# Designing a minibinder against a BON domain protein

A methionine on a β-strand stood out among the arginines and glutamines of this site, offering a hydrophobic foothold near a histidine and several valines. The target was a BON domain protein from Planctomycetota.

Target sequence: MNALLELERRKDECRLAARGREQRIQQRVRAELSIHQPSALRSVTCRYQRGMLQLRGEVDCDYLKQLAQEYARRVDGVTHVVNSIHVIDPSETVSTTSF

Starting 80-residue minibinder: NNNGGPVRIISHEEFLRRSRRILRILRANGISLPGSAARARRVALGEAESEEEEDMFNHWPSMRPMVERVAEAEAAAAAQ

Predicted structure:
Amino acid sequence: MNALLELERRKDECRLAARGREQRIQQRVRAELSIHQPSALRSVTCRYQRGMLQLRGEVDCDYLKQLAQEYARRVDGVTHVVNSIHVIDPSETVSTTSF
Amino acid sequence: NNNGGPVRIISHEEFLRRSRRILRILRANGISLPGSAARARRVALGEAESEEEEDMFNHWPSMRPMVERVAEAEAAAAAQ
């Protein structure tokens, strides 16, 4: 057995295991959002790397933005939450004179 | 709510501010981040909002020690 080939297989197994753990954390966050707010948080996506979870998407109000954050921060393995969700404001400032 | 907990919450604006500061430091030291073509593609597809956001996320494991050092330096400067 070539020792170099065995080392490469070990490295591949470690990468797959690490990726699998991160995918489970990411899936857990998605599940929390879907269970509690399947419609209102439908556009919210997340991604996770080494303790940092980033939330993105669009929601209708600040309450929903904060709610998504609260669900995400409760998931084991999350140490930092970056809340990049955009709140769609119906009165968004379009500096256009009305006619 | 009073649930600050052990998890750090970073606002979008703070995340961008830290990203810009770290990128400025890297440029001052002649360091460039790889993956600019993939980053541009993700921004063009609407999968990312800004290049700074993508740089911080994609390189978080490498940038975390730098982020912590910058935070320490800012605290030291404020305490002078």
């Amino acid at each position: 057995m070539n020792a170099l080939l065995e080392l490469e297989r070990r490295k591949d197994e470690c990468r797959l295991a690490a990726r699998g753990r991160e995918q489970r954390i990411q899936q857990r966050v998605r599940a929390e959002l879907s269970i509690h707010q399947p419609s209102a948080l439908r556009s919210v996506t997340c991604r996770y790397q080494r303790g940092m979870l980033q939330l993105r998407g669009e929601v209708d109000c600040d309450y929903l933005k904060q709610l998504a954050q609260e669900y995400a921060r409760r998931v084991d393995g999350v140490t930092h939450v970056v809340n990049s969700i955009h709140v769609i404001d119906p009165s968004e400032t379009v500096s256009t004179t009305s006619f | 709510n009073n649930n600050g907990g052990p998890v750090r919450i970073i606002s979008h604006e703070e995340f961008l501010r830290r990203s810009r500061r770290i990128l400025r430091i890297l440029r001052a030291n002649g360091i460039s981040l790889p993956g600019s073509a993939a980053r541009a593609r993700r921004v063009a597809l609407g999968e990312a909002e800004s290049e700074e956001e993508e740089d911080m996320f994609n390189h978080w494991p490498s940038m975390r020690p730098m982020v912590e050092r910058v935070a320490e330096a800012e605290a030291a400067a404020a305490a002078q």

Every structure and every effect on binding described here was computed rather than measured.

At the start, binder R8 and I10 formed backbone hydrogen bonds with target T79, V81 and N83, pairing strand against strand. Binder F15, F57 and W60 gathered around the methionine, target M52. Each design was compared with the best one so far, called the parent sequence.

## 1. G4S and E53L

Binder G4, in a loop, grazed target R73, while E53 in helix 3 hydrogen-bonded to target Q54. With both replacements, the ranking hardly moved and the parent sequence stayed. Neither new residue kept a steady contact, but binder F57 now reached target L53 and Q54, perhaps compensating.

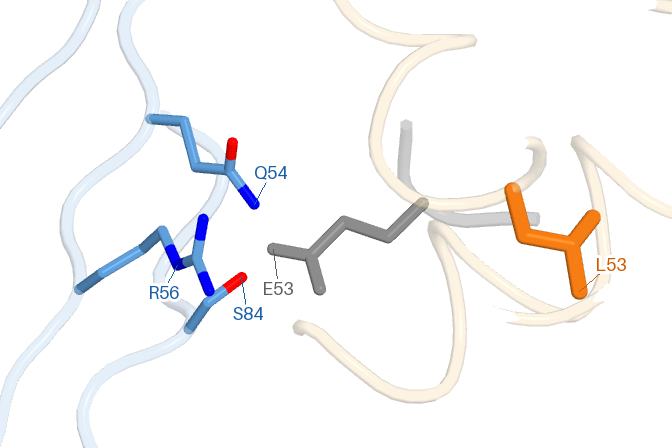
E53L beside target Q54, R56 and S84, with the old side chain gray, the new one orange and target residues blue. These views use one predicted model apiece and draw its polar contacts as dashes; only those that persist from model to model count as bonds in the text.

## 2. H12E and W60L

Binder H12 in helix 1 hydrogen-bonded to target S84, and W60 in helix 4 lay against target M52 and H80. The design ranked worse and could not be placed reliably on the target. Losing either ring might have been responsible.

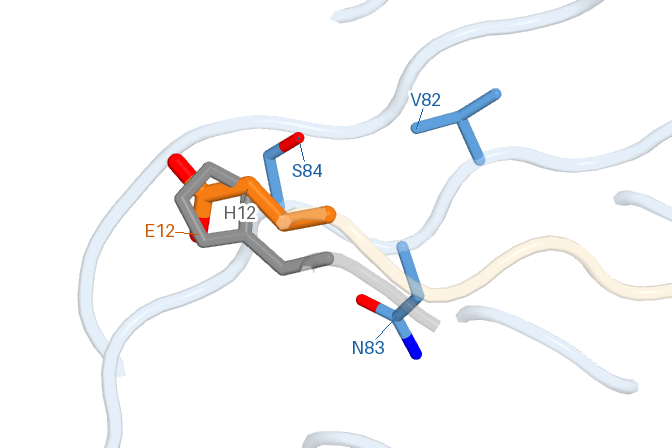
H12E with target V82, N83 and S84.

## 3. S62F

Binder S62 in helix 4 had no lasting contact with the target. Predicted affinity rose sharply, and this design became the parent sequence. F62 had no steady contact either, although binder W60 now reached target Q49. The contacts did not explain so large a gain; phenylalanine may have steadied the binder's own packing.

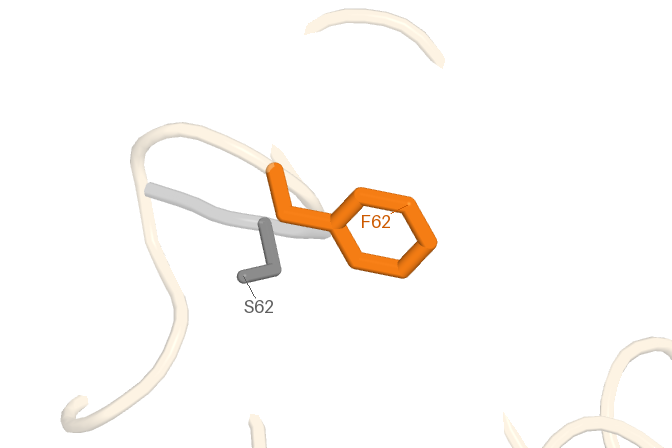
S62F, with no target residue near enough to draw.

## 4. F57Q and P61V

Binder F57 in helix 3 covered target R47, Y48, Q49 and M52, while P61 in helix 4 rested on target Q49 and R50. This pair ranked far worse. The binder shifted, with its Q57 only brushing target R56 and its V61 brushing target R47. Loss of the broad aromatic surface was a plausible cause, though neither replacement was tested alone.

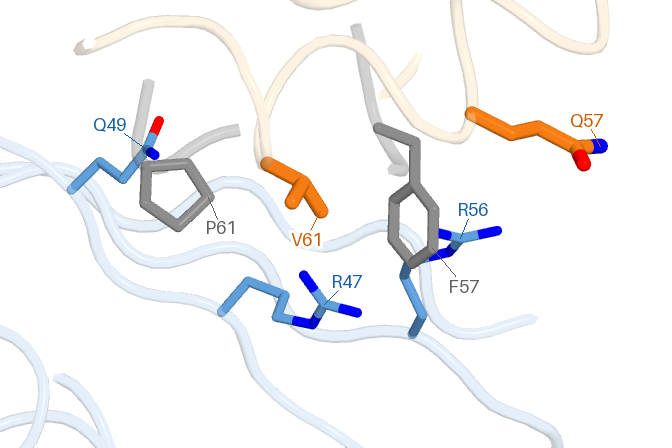
F57Q and P61V near target R47, Q49 and R56, with the old binder overlaid on the new pose.

## 5. I10T and R64E

Binder I10 paired with the target strand and packed against its V82; binder R64 in helix 4 leaned on target H80. Predicted affinity fell steeply, and no dependable arrangement emerged. Threonine suits strands but is smaller and more polar than isoleucine, so it may have covered the valine poorly. The charge reversal could also have contributed.

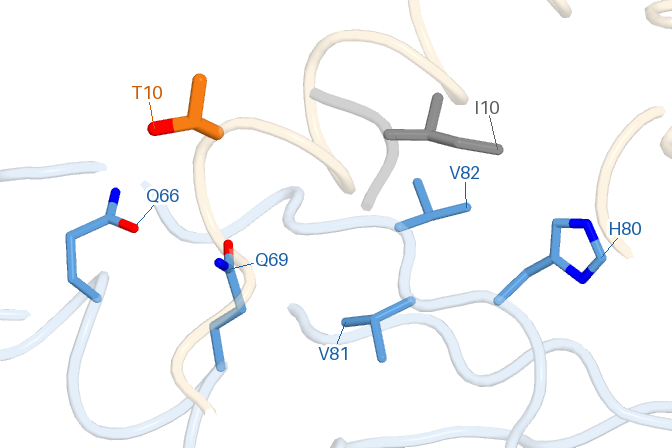
I10T, overlaid on the earlier pose, with target Q66, Q69, H80, V81 and V82.

## 6. R64E

Here binder R64, which lay against target H80, was replaced alone. The result ranked worse. Glutamate only skimmed the histidine, and binder E54 lost its salt bridge to target R56. Arginine's length or charge probably mattered. The milder decline than in design 5 suggested that I10T had added harm there.

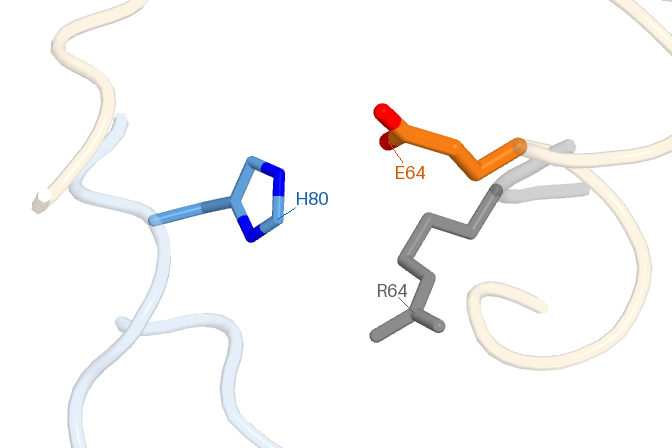
R64E beside target H80.

## 7. V7Q and W60S

Binder V7, just before the strand, nestled against target R73, V78, T79 and H80, while binder W60 spanned target Q49, R50, M52 and H80. A large fall in predicted affinity followed, and the binder's placement became uncertain. Both replacements exchanged hydrophobic surface for polar groups, which probably undermined packing, although their shares could not be separated.

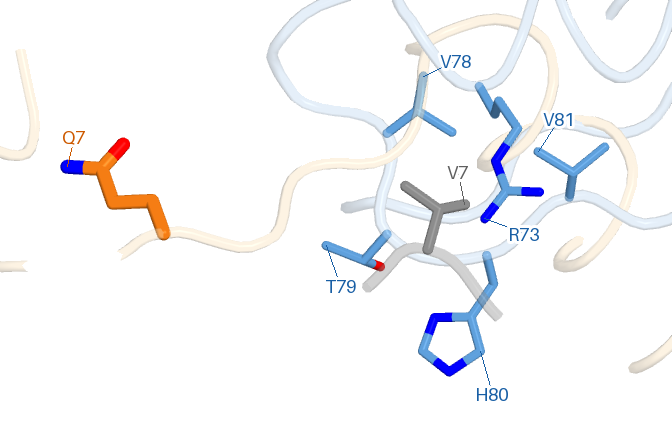
V7Q, overlaid on the earlier pose, with target R73, V78, T79, H80 and V81.

## 8. I9L

I9 in the binder's strand touched target Q69, R73 and V81. Leucine left predicted affinity essentially unchanged and was not carried forward. It met the same residues, suggesting that hydrophobic bulk mattered more here than the position of the branch.

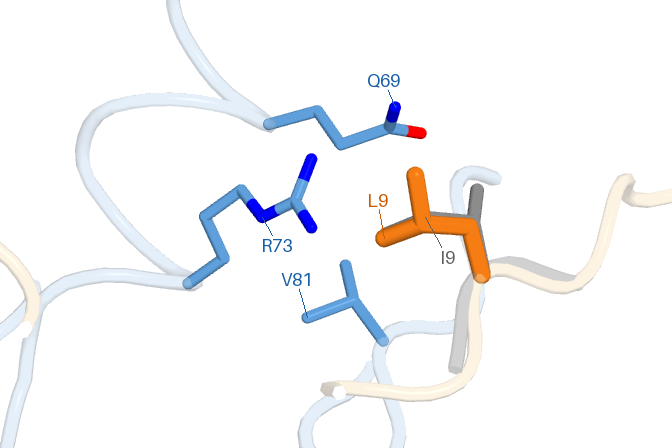
I9L with target Q69, R73 and V81.

## 9. V7P and N58S

Binder V7 made a backbone hydrogen bond to target R73 alongside its packing, and N58 in helix 3 made one to target Q49. Together the replacements ranked far worse. The binder moved: its P7 kept the bond but lost target H80, while its S58 scarcely reached target Q49. Binder W60 also left that glutamine. Either replacement could have disturbed the fit.

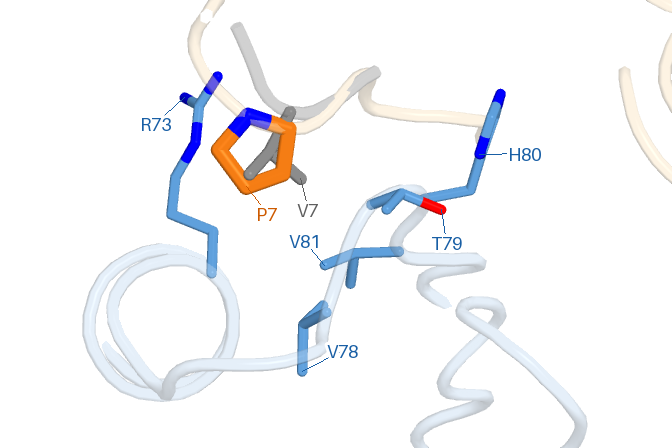
V7P with target R73, V78, T79, H80 and V81.

## 10. R64L

Binder R64, the neighbour of target H80, became leucine. Predicted affinity fell. Leucine still packed against the histidine, so that contact alone was apparently insufficient. As with R64E, binder E54 lost its salt bridge to target R56, hinting that arginine helped position the binder's helices.

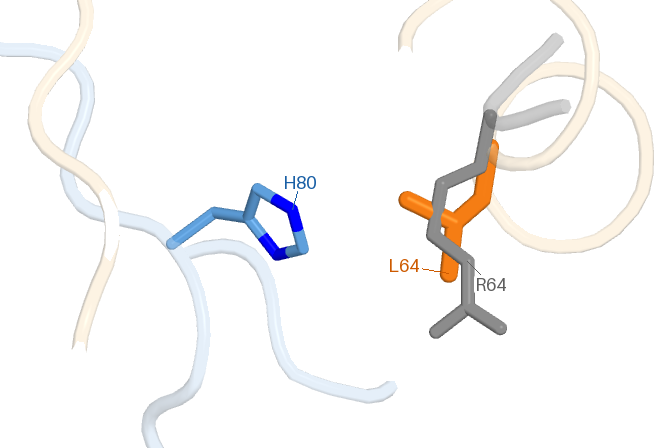
R64L beside target H80.

## 11. W60L

Binder W60, stretching across target Q49, R50, M52 and H80, was now replaced on its own. The design ranked far worse. Leucine retained only target M52, and binder F15 lost that methionine. Tryptophan's wide ring system probably bridged the target strands in a way that a smaller side chain could not, consistent with designs 2 and 7.

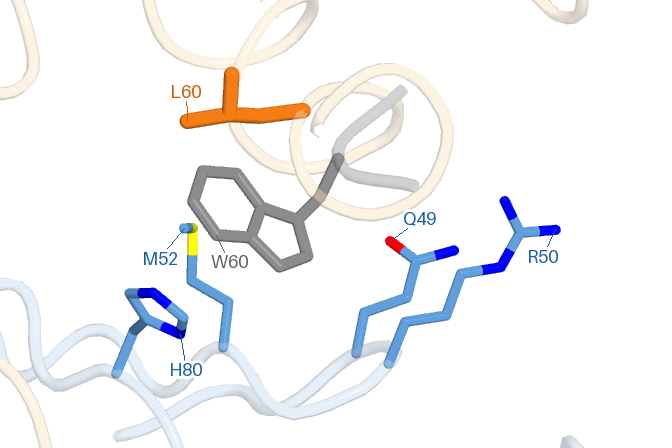
W60L with target Q49, R50, M52 and H80.

## 12. E54R

Binder E54 in helix 3 formed salt bridges with target R47 and R56. Reversing its charge raised predicted affinity, giving a new parent sequence. R54 found no steady partner on the target, but the binder repositioned. Its I10 now met target H80, its H59 met target M52, and its F62 made a backbone hydrogen bond to target R47. Giving up the salt bridges may have allowed a better overall fit.

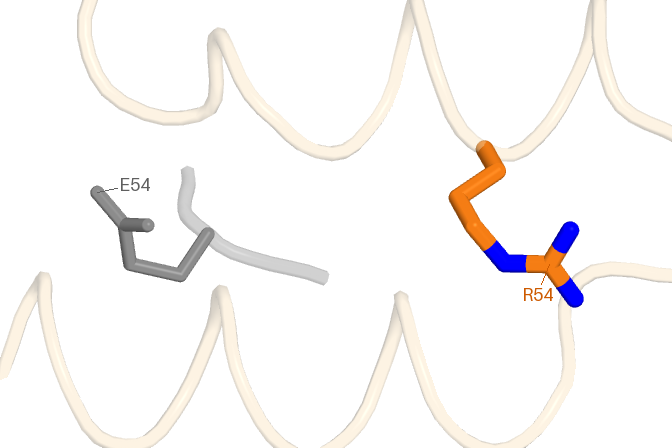
E54R, with the old binder overlaid on the new pose and no target residue near enough to draw.

## 13. V7P and R18H

Binder V7 still touched target R73, V78, T79 and H80, whereas R18 in helix 1 had no stable target contact. This combination ranked better, and both replacements entered the parent sequence. P7 kept all of valine's partners except target H80, and H18 gained none, so the contacts left the improvement unexplained. Design 9 also contained proline; the difference could have come from the accompanying replacement or the changed parent sequence.

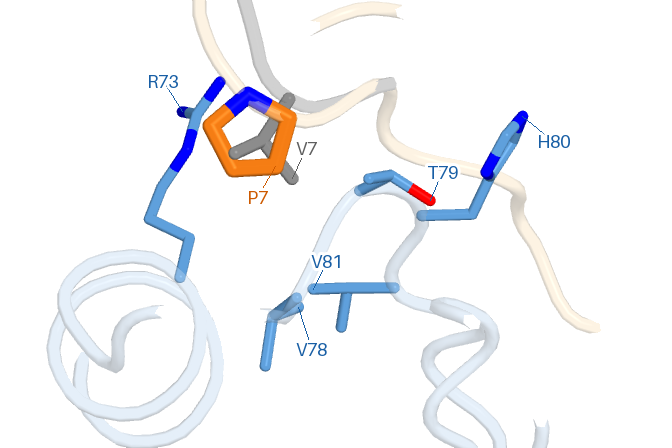
V7P among target R73, V78, T79, H80 and V81.

## 14. F15E

Binder F15 in helix 1 rested on target V82. With glutamate, predicted affinity dropped sharply and the complex had no well-defined arrangement. A charged group probably fitted poorly where a ring had covered hydrophobic surface.

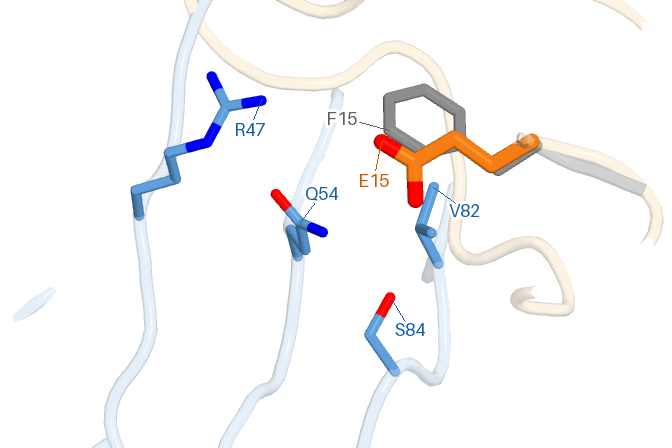
F15E, overlaid on the earlier pose, with target R47, Q54, V82 and S84.

## 15. F15Y

The same binder phenylalanine, lying on target V82, became tyrosine. The design ranked about level with the parent sequence, which was retained. Y15 preserved the packing and added a hydrogen bond to target R47. The ring appeared to be what counted, since a new hydrogen bond often merely replaces one with water.

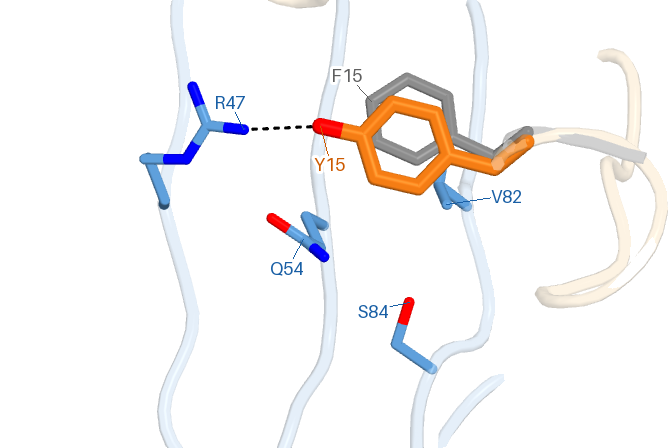
F15Y with target R47, Q54, V82 and S84.

## 16. A37R

Binder A37 in helix 2 made no persistent target contact. Arginine there ranked worse. It did not engage the target either, but binder D55 lost target H80, and binder H12 lost its backbone bond to target N83. The bulky, charged side chain may have acted indirectly through the binder's fold.

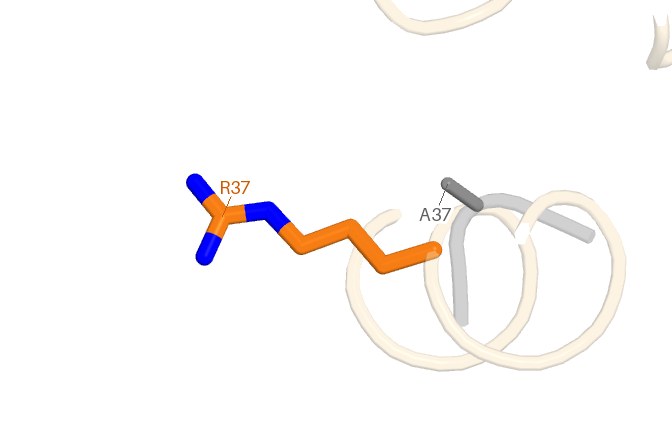
A37R, with the old binder overlaid on the new pose and no target residue near enough to draw.

## 17. P61Y

Binder P61 by now only grazed target Q49. Predicted affinity fell with tyrosine. The larger side chain merely brushed target R47 and Q49, while binder P7 lost its hydrogen bond to target R73 and binder I9 lost its packing there. Proline may have served to shape the start of helix 4.

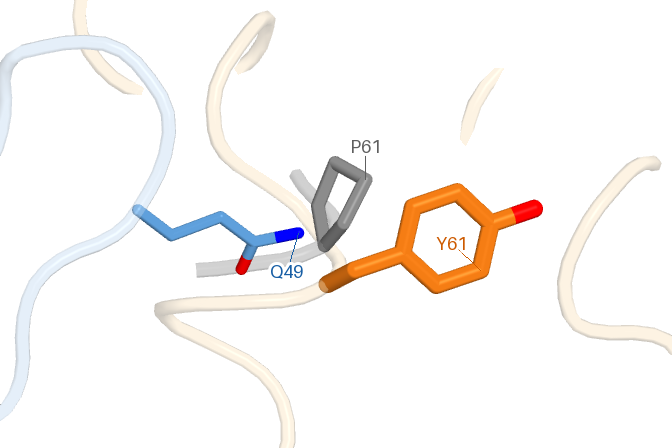
P61Y beside target Q49.

## 18. R20W

Binder R20 in helix 1 had no regular partner on the target. The tryptophan design ranked far worse, and its position on the target was unresolved. The contacts offered no explanation, although a large hydrophobic group might have disrupted the binder's fold.

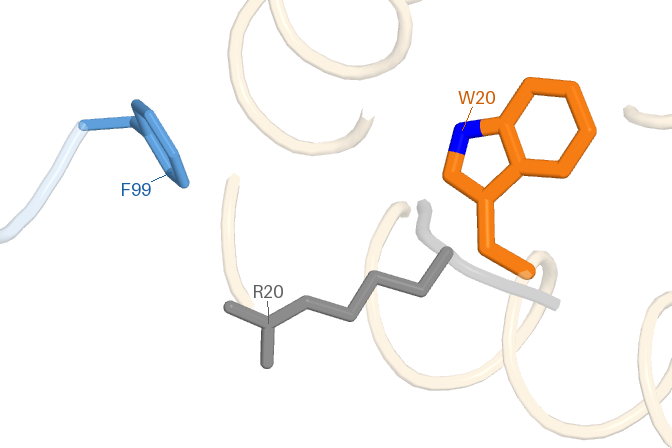
R20W, overlaid on the earlier pose, with target F99.

## What the predictions favored

Design 13 was the overall best. It carried V7P, R18H, E54R and S62F and ranked far better than the start.

Final sequence: NNNGGPPRIISHEEFLRHSRRILRILRANGISLPGSAARARRVALGEAESEEERDMFNHWPFMRPMVERVAEAEAAAAAQ

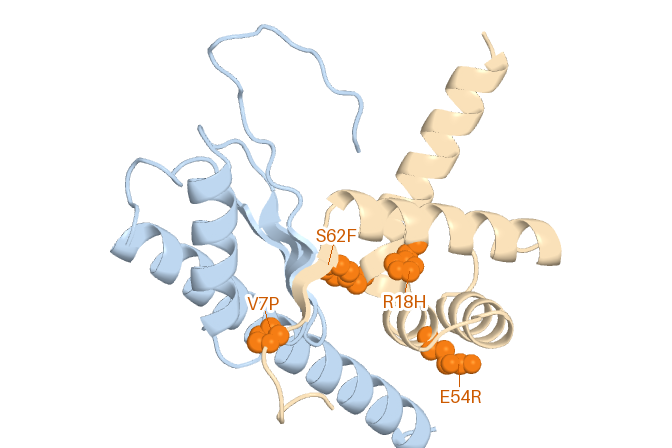
The final complex, with the target pale blue, the binder pale orange and side chains that differ from the start as orange spheres.

The predictions favored a binder whose R8, I10 and H12 paired through their backbones with target T79, V81 and N83. Hydrophobic side chains supported that pairing: valine or, depending on context, proline at binder position 7, isoleucine or leucine at 9, isoleucine at 10, and phenylalanine or tyrosine at 15 over target V82.

They also favored broad aromatic cover around target M52. Binder F57 and W60 supplied it in the earlier arrangement. In the final one, binder F62 spanned target R47, M52, L53, Q54 and V82, while binder M56 and H59 touched the methionine and binder D55 hydrogen-bonded to target H80. The salt bridges from binder position 54 were dispensable.

The predictions argued against glutamate at binder position 15 and, in the earlier arrangement, against shrinking W60 or exchanging R64 for glutamate or leucine. They also disfavored the bulkier replacements tried at binder positions 20, 37 and 61, even though those positions had little or no contact with the target.